# Fitting an antibody Fv to a DapH/DapD/GlmU-related protein

A phenylalanine ringed by antibody side chains marked this site on the target, a DapH/DapD/GlmU-related protein from Anaerococcus. The structures were computed, and every gain or loss in binding was likewise a prediction, not a measurement.

The target, possibly one domain of the protein: MEYAYPINVGDNVWIGAGVTINPGVSIGENSVIGSSSVVTKDIPANSLAFGNPCRVIRKITEDDKLTNYNR

The starting Fv: VH: EVQLVESGGGLVQPGGSLRLSCAASGFTLSDFMIHWVRQAPGKGLEWVASIYEDVNFTSYADSVKGRFTISADTSKNTAYLQMNSLRAEDTAVYYCARTNFIYDPYSPRIDGMDYWGQGTLVTVSS VL: DIQMTQSPSSLSASVGDRVTITCRASQSLFSVLAWYQQKPGKAPKLLIYSAKNLYSGVPSRFSGSRSGTDFTLTISSLQPEDFATYYCQQLDLVSMLNTFGQGTKVEIK

In silico complex, binder last:
Amino acid sequence: MEYAYPINVGDNVWIGAGVTINPGVSIGENSVIGSSSVVTKDIPANSLAFGNPCRVIRKITEDDKLTNYNR
Amino acid sequence: EVQLVESGGGLVQPGGSLRLSCAASGFTLSDFMIHWVRQAPGKGLEWVASIYEDVNFTSYADSVKGRFTISADTSKNTAYLQMNSLRAEDTAVYYCARTNFIYDPYSPRIDGMDYWGQGTLVTVSS
Amino acid sequence: DIQMTQSPSSLSASVGDRVTITCRASQSLFSVLAWYQQKPGKAPKLLIYSAKNLYSGVPSRFSGSRSGTDFTLTISSLQPEDFATYYCQQLDLVSMLNTFGQGTKVEIK
Repeated sequence: MEYAYPINVGDNVWIGAGVTINPGVSIGENSVIGSSSVVTKDIPANSLAFGNPCRVIRKITEDDKLTNYNR
Repeated sequence: EVQLVESGGGLVQPGGSLRLSCAASGFTLSDFMIHWVRQAPGKGLEWVASIYEDVNFTSYADSVKGRFTISADTSKNTAYLQMNSLRAEDTAVYYCARTNFIYDPYSPRIDGMDYWGQGTLVTVSS
Repeated sequence: DIQMTQSPSSLSASVGDRVTITCRASQSLFSVLAWYQQKPGKAPKLLIYSAKNLYSGVPSRFSGSRSGTDFTLTISSLQPEDFATYYCQQLDLVSMLNTFGQGTKVEIK
């Protein structure tokens, strides 16, 4: 019997170029995954993460956003 | 005392190669992101490459991609910049610097490049 | 591509003046910004990290602020030792690429 484990990505997640996400991984909302990362484990919400294997480096906050809404 | 010391600069012909070293002391190099930043004579700062050894991360500026390779030897607490196919526009003082990524769920921060070496001069000239 | 537009390229001011230097970020969705001081023949020194936070040991006359994509370094009362070139630097949190502004040379009249 064969299973394809789902990948779950929360709302407002930003994923850089060339990211690989293993089957069964969940990425919590508002997280930023740096380019060329290999995500092998779940990523909590509001995380900045990158690397191979991808590791949470710190929380990402509204102060990190460079948007027109941050006046 | 945190210290970074660059070495390996010198005079080299166009198309040549050179390897720079950044010896770290007072901290474990693999715990930090290490950068090479260069400054051509009379010019501004230009980021070249970064390595975060602990997560097998490297990145490069477009101007050097394919020609330069950043690496680290954690047993020697030293980062390297292998520079190949050197051009006149690569002439600069090369600094190494570090950035601390502080994980704290209540007070997240990324320090800037808080410690820099003294720089090593690379001159590419026929 | 990430661009940092730093202005002015140079300025002249007197001791005691309030000095303002600006960097504008473009084409990045998530970033952190730092400010550095560099004196001739020396490596840069970190002044401000994450746009507004004063680095340890930096005099309180230095401050950083942000409005949208515009970032500002302010020296509230210029001192003789503040003669230097100042650089902003952006780290894009998605690509992990770094970009320096072009620099601002501060000269005393």

Numbering is sequential along each chain. That phenylalanine, target F50, met all three VH CDRs and VL M96, while CDR-L1 lay against target W14 and the stretch from D64 to L66. Each candidate was built on and compared with the template, the best design up to that point.

## 1. VL S to H at position 95

VL S95, in CDR-L3, only grazed target S35. Histidine was predicted to be harmless, and the template stayed. It hydrogen-bonded to S35, and VL V94 met target W14, but neither contact brought a clear benefit.

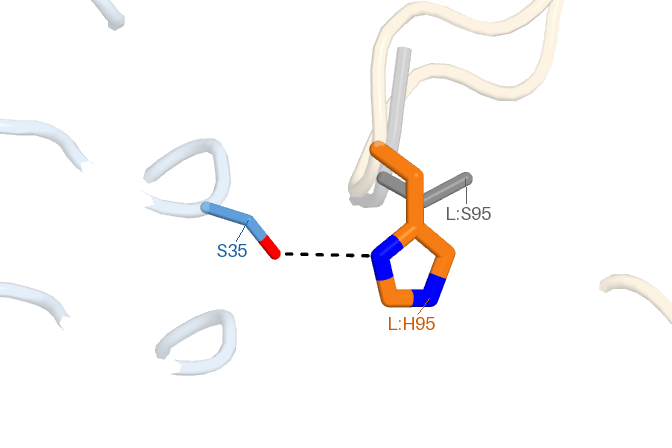
VL S to H at position 95 beside target S35, with the old side chain gray, the new one orange and the target blue. Throughout, dashed lines are the polar contacts of just the one model drawn; the discussion ignores those that don't recur across predictions.

## 2. VH I to L at position 110, VL F to I at position 30

VH I110 in CDR-H3 rested on target R58, and VL F30 in CDR-L1 on target W14, V32 and K65. Predicted affinity was about the same, so neither substitution was kept. L110 had no steady partner, while I30 held W14 and V32 and traded K65 for D64. An aliphatic side chain apparently could cover this hydrophobic patch too.

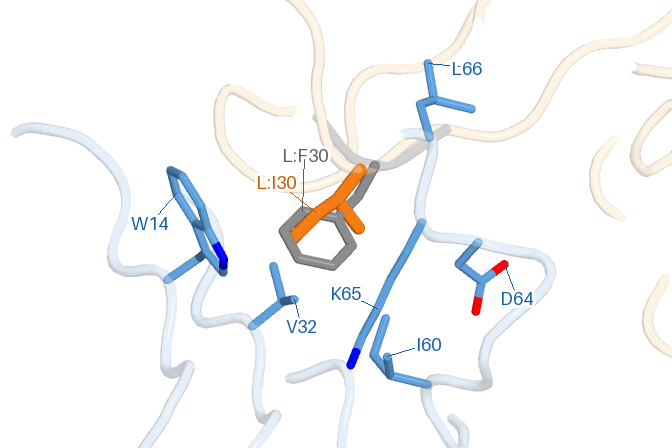
VL F to I at position 30, with target W14, V32, D64 and K65.

## 3. VL V to I at position 32

In CDR-L1, VL V32 brushed target R58 and D64. The calculation was indifferent to isoleucine, and valine stayed. The extra methylene left both contacts marginal; elsewhere VL M96 gained target G34 and VH F101 lost target F50.

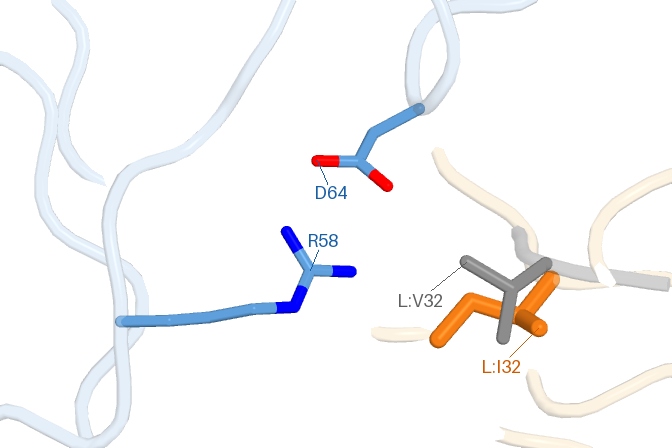
VL V to I at position 32, near target R58 and D64.

## 4. VH V to A at position 55, VH Y to F at position 103

VH V55 in CDR-H2 touched target F50, G51 and R55 and shared a backbone hydrogen bond with N52; VH Y103 in CDR-H3 leaned on target R58. The pair was predicted to be harmless and was not retained. A55 kept F50 and the backbone bond, F103 shifted to target R55, V56 and I57, and VH D54 lost its salt bridge to R55. Gains and losses may have cancelled.

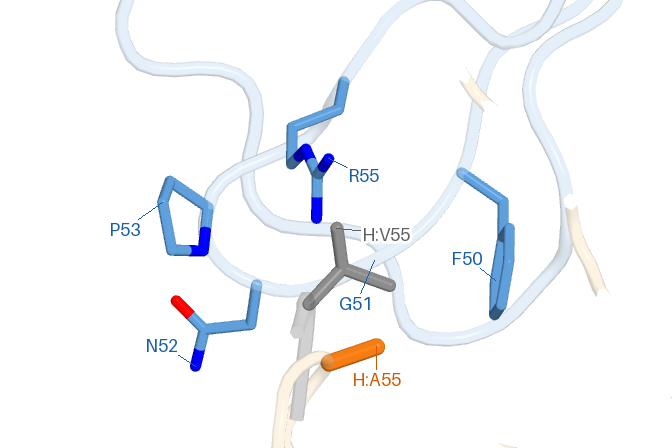
VH V to A at position 55, with target F50, G51, N52 and R55.

## 5. VL V to P at position 32

Proline replaced the VL valine at the fringe of target R58 and D64. This candidate was expected to be a weaker binder and was dropped. P32 made no lasting contact, VL R66 lost its hydrogen bond to the target D63 backbone, and VH D111 came close to the like-charged target D64. Proline, rigid and lacking an amide hydrogen, may have distorted CDR-L1.

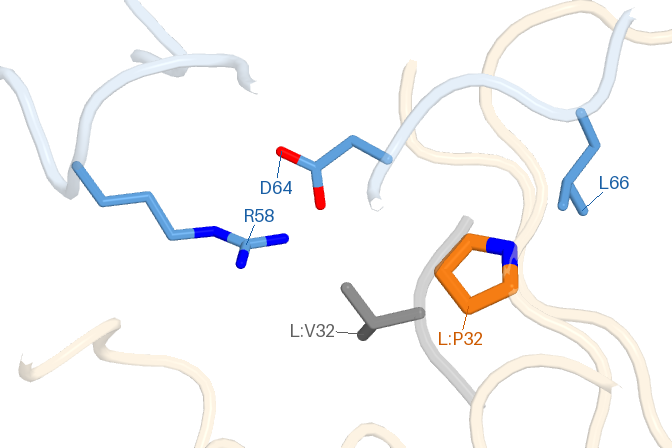
VL V to P at position 32, near target R58, D64 and L66.

## 6. VH F to L at position 57

VH F57 belonged to the CDR-H2 wall around target F50. Leucine left predicted affinity essentially level, and the template stood. It still touched F50, suggesting that hydrophobic contact here did not require a ring.

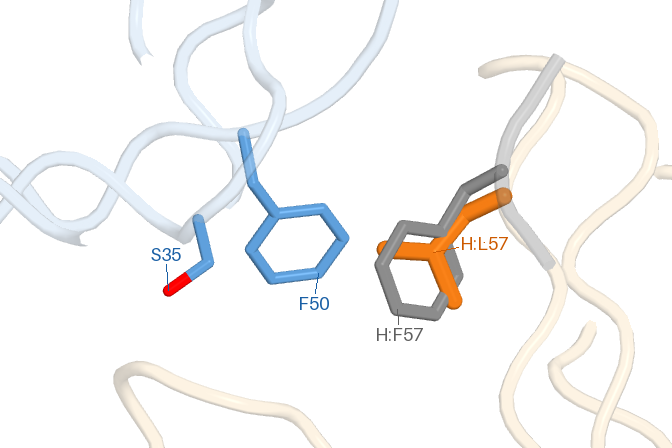
VH F to L at position 57, with target S35 and F50.

## 7. VH F to L at position 101

From CDR-H3, VH F101 reached target F50 and I57. Leucine was favored by the calculation and entered the template. It kept F50 and gave up I57, so the contacts alone did not explain the gain; perhaps the smaller side chain fitted more easily.

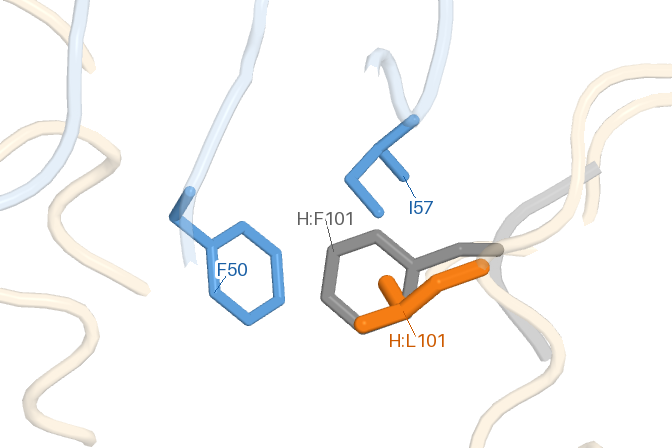
VH F to L at position 101, beside target F50 and I57.

## 8. VH Y to S at position 52, VH R to V at position 109

VH Y52 in CDR-H2 lay against target F50 and hydrogen-bonded to R55, while VH R109 in CDR-H3 touched target R58 despite their like charges. Together the substitutions were predicted to be harmful, and both were discarded. V109 still met R58, without the repulsion, but S52 had no stable contact. Uncovering F50 was a plausible cost, though neither change was tested alone.

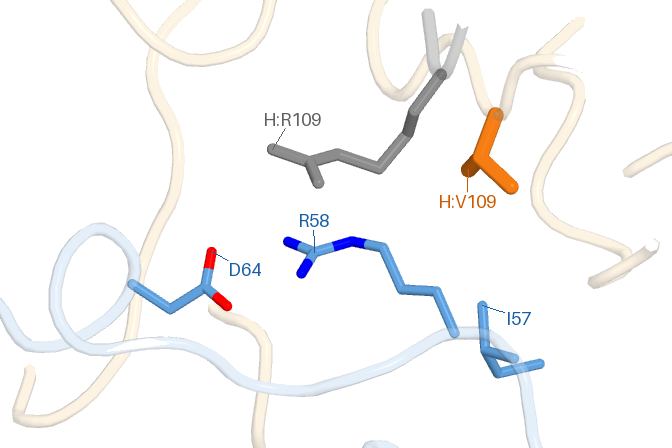
VH R to V at position 109, with target I57, R58 and D64.

## 9. VL S to A at position 31

The backbone of VL S31, in CDR-L1, hydrogen-bonded to that of target D64. Predicted affinity was higher with alanine, which was carried forward. A31 preserved the bond and added contact with target L66, although VL K52 lost its salt bridge to target D63. A methyl group probably suited the neighboring leucine better than a hydroxyl did.

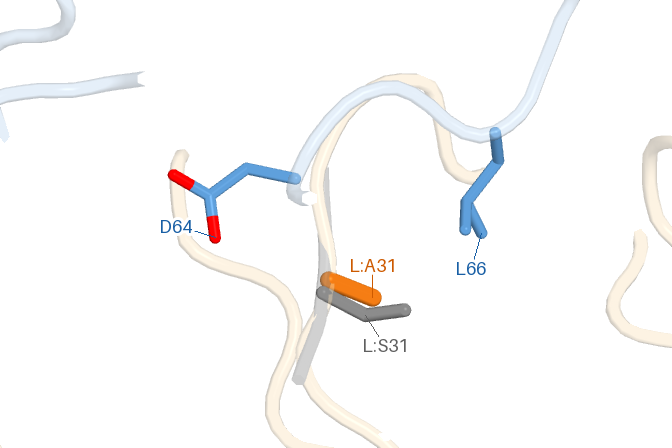
VL S to A at position 31, beside target D64 and L66.

## 10. VH Y to F at position 52

In this template, VH Y52 simply rested on target F50. Removing its hydroxyl was expected neither to help nor to hurt, so tyrosine remained. The ring still covered F50, which likely mattered most. The salt bridge from VL K52 to target D63 returned without evident benefit.

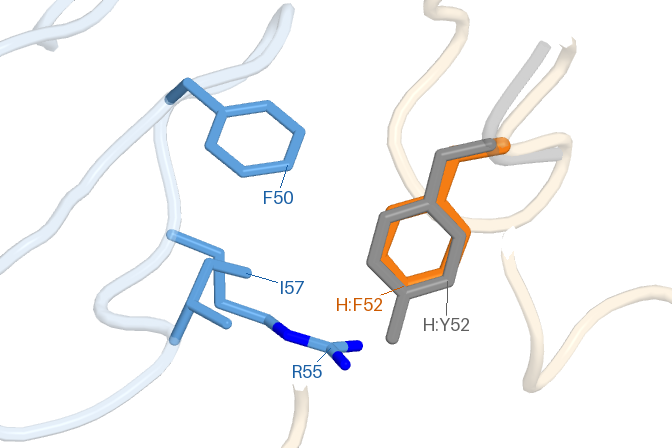
VH Y to F at position 52, with target F50, R55 and I57.

## 11. VH I to E at position 102, VL L to I at position 29

VH I102 in CDR-H3 scarcely reached target I57; VL L29 in CDR-L1 touched target W14 and made a backbone hydrogen bond with L66. The candidate was expected to be a stronger binder and became the template. E102 formed a salt bridge with target R55 and settled against I57, VH Y52 regained its bond to R55, and I29 kept the leucine's contacts. The new charge pair was the likelier explanation, but the substitutions were never separated.

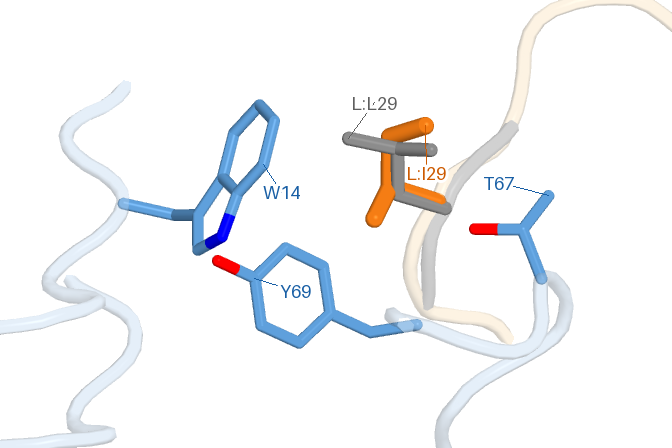
VL L to I at position 29, with target W14, T67 and Y69.

## 12. VH V to I at position 55

VH V55 still sat against target F50, G51 and R55, its backbone bonded to N52. Isoleucine was disfavored by the calculation and left out. The contacts were unchanged and offered no explanation. Since alanine had been tolerated in a pair, room for a larger residue may have been limited.

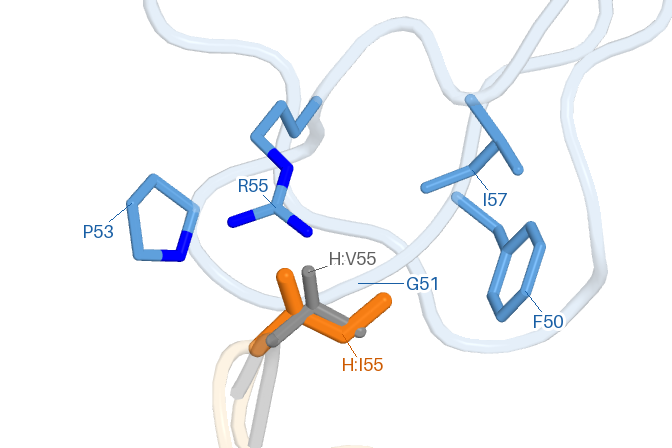
VH V to I at position 55, among target F50, G51, P53 and R55.

## 13. VH V to Q at position 55, VL L to M at position 93

The same VH valine beside target F50 was changed along with VL L93, which joined CDR-L3 to target L48 and D64. Predicted affinity was far lower, and the template stood. The Fv could not be placed reliably, so no new contacts could be read. A longer, polar residue at VH 55 may have fitted poorly, but the methionine could also have contributed.

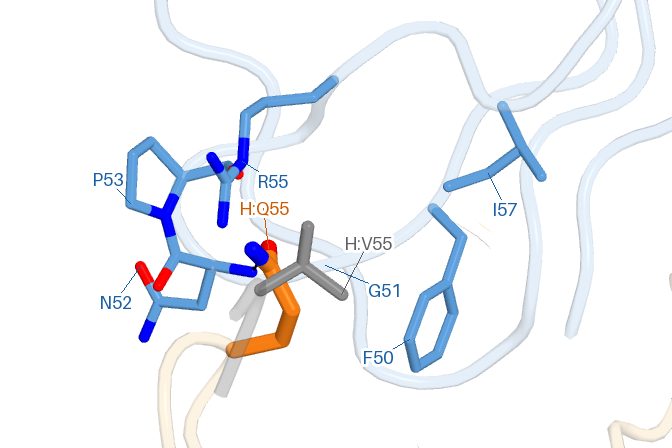
VH V to Q at position 55, with target F50, G51, N52 and R55.

## 14. VH Y to V at position 52, VL S to R at position 28

VH Y52 engaged target F50 and R55, whereas VL S28 in CDR-L1 only skimmed target L66. The pair was expected to hurt and was set aside. V52 kept F50 but not the R55 hydrogen bond, R28 barely reached target L66 and T67, and VH E102 lost both R55 and I57. As in candidate 8, removing the ring may have loosened this region, though its effect was not isolated.

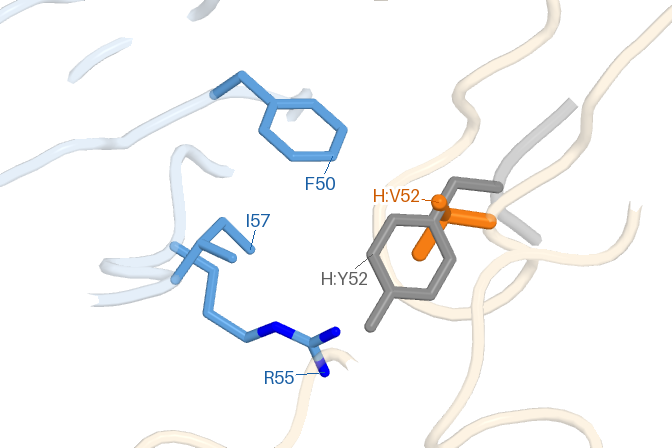
VH Y to V at position 52, near target F50, R55 and I57.

## 15. VH Y to F at position 52

This substitution recurred with VH Y52 now hydrogen-bonded to target R55 as well as touching F50. It was again predicted to be harmless, and was not adopted. F52 retained only the F50 contact, suggesting that the ring mattered more than the hydrogen bond.

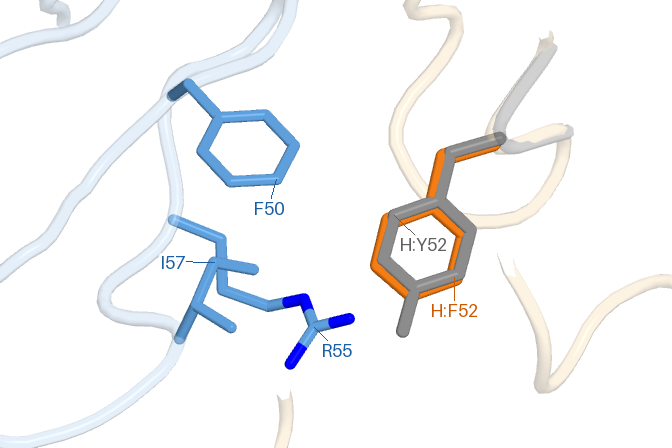
VH Y to F at position 52, beside target F50, R55 and I57.

## 16. VH Y to D at position 106

VH Y106, in CDR-H3, had no persistent contact with the target. Predicted affinity hardly moved with aspartate, and tyrosine stayed. D106 found no partner either, presumably why so different a side chain made so little difference.

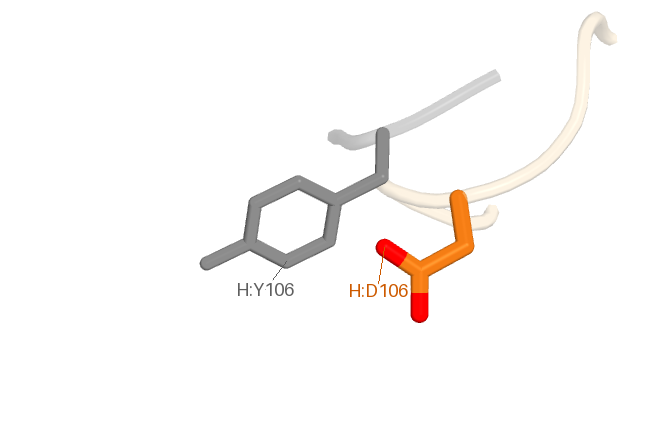
VH Y to D at position 106, with no target residue near enough to draw.

## The final design and what the target wanted

Candidate 11 was the best overall and was expected to be a far stronger binder than the start. In VH it carried F to L at position 101 and I to E at position 102; in VL, L to I at position 29 and S to A at position 31.

Its sequence: VH: EVQLVESGGGLVQPGGSLRLSCAASGFTLSDFMIHWVRQAPGKGLEWVASIYEDVNFTSYADSVKGRFTISADTSKNTAYLQMNSLRAEDTAVYYCARTNLEYDPYSPRIDGMDYWGQGTLVTVSS VL: DIQMTQSPSSLSASVGDRVTITCRASQSIFAVLAWYQQKPGKAPKLLIYSAKNLYSGVPSRFSGSRSGTDFTLTISSLQPEDFATYYCQQLDLVSMLNTFGQGTKVEIK

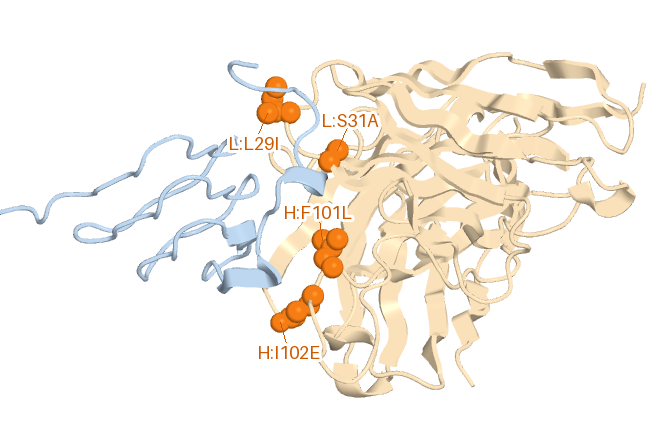
The final complex, with the target pale blue, the Fv pale orange and side chains that differ from the start as orange spheres.

The predictions favored a hydrophobic collar around target F50: an aromatic ring at VH 52, a small residue such as valine at VH 55, phenylalanine or leucine at VH 57, and leucine at VH 101, completed by VH M33 and VL M96. Beside it, target R55 paired with acidic VH D54 and E102, the latter favored jointly with VL I29.

Across the site, the favored design covered target W14 with hydrophobic residues at VL 29 and 30, and target L66 with VL A31 and framework residues R66, T69 and F71. Backbone hydrogen bonds to target S35, N52, D64 and L66 anchored the loops.

The predictions argued against proline at VL 32 and side chains larger than valine at VH 55, and, from paired substitutions only, against losing the ring at VH 52. An added contact alone did not guarantee higher predicted affinity.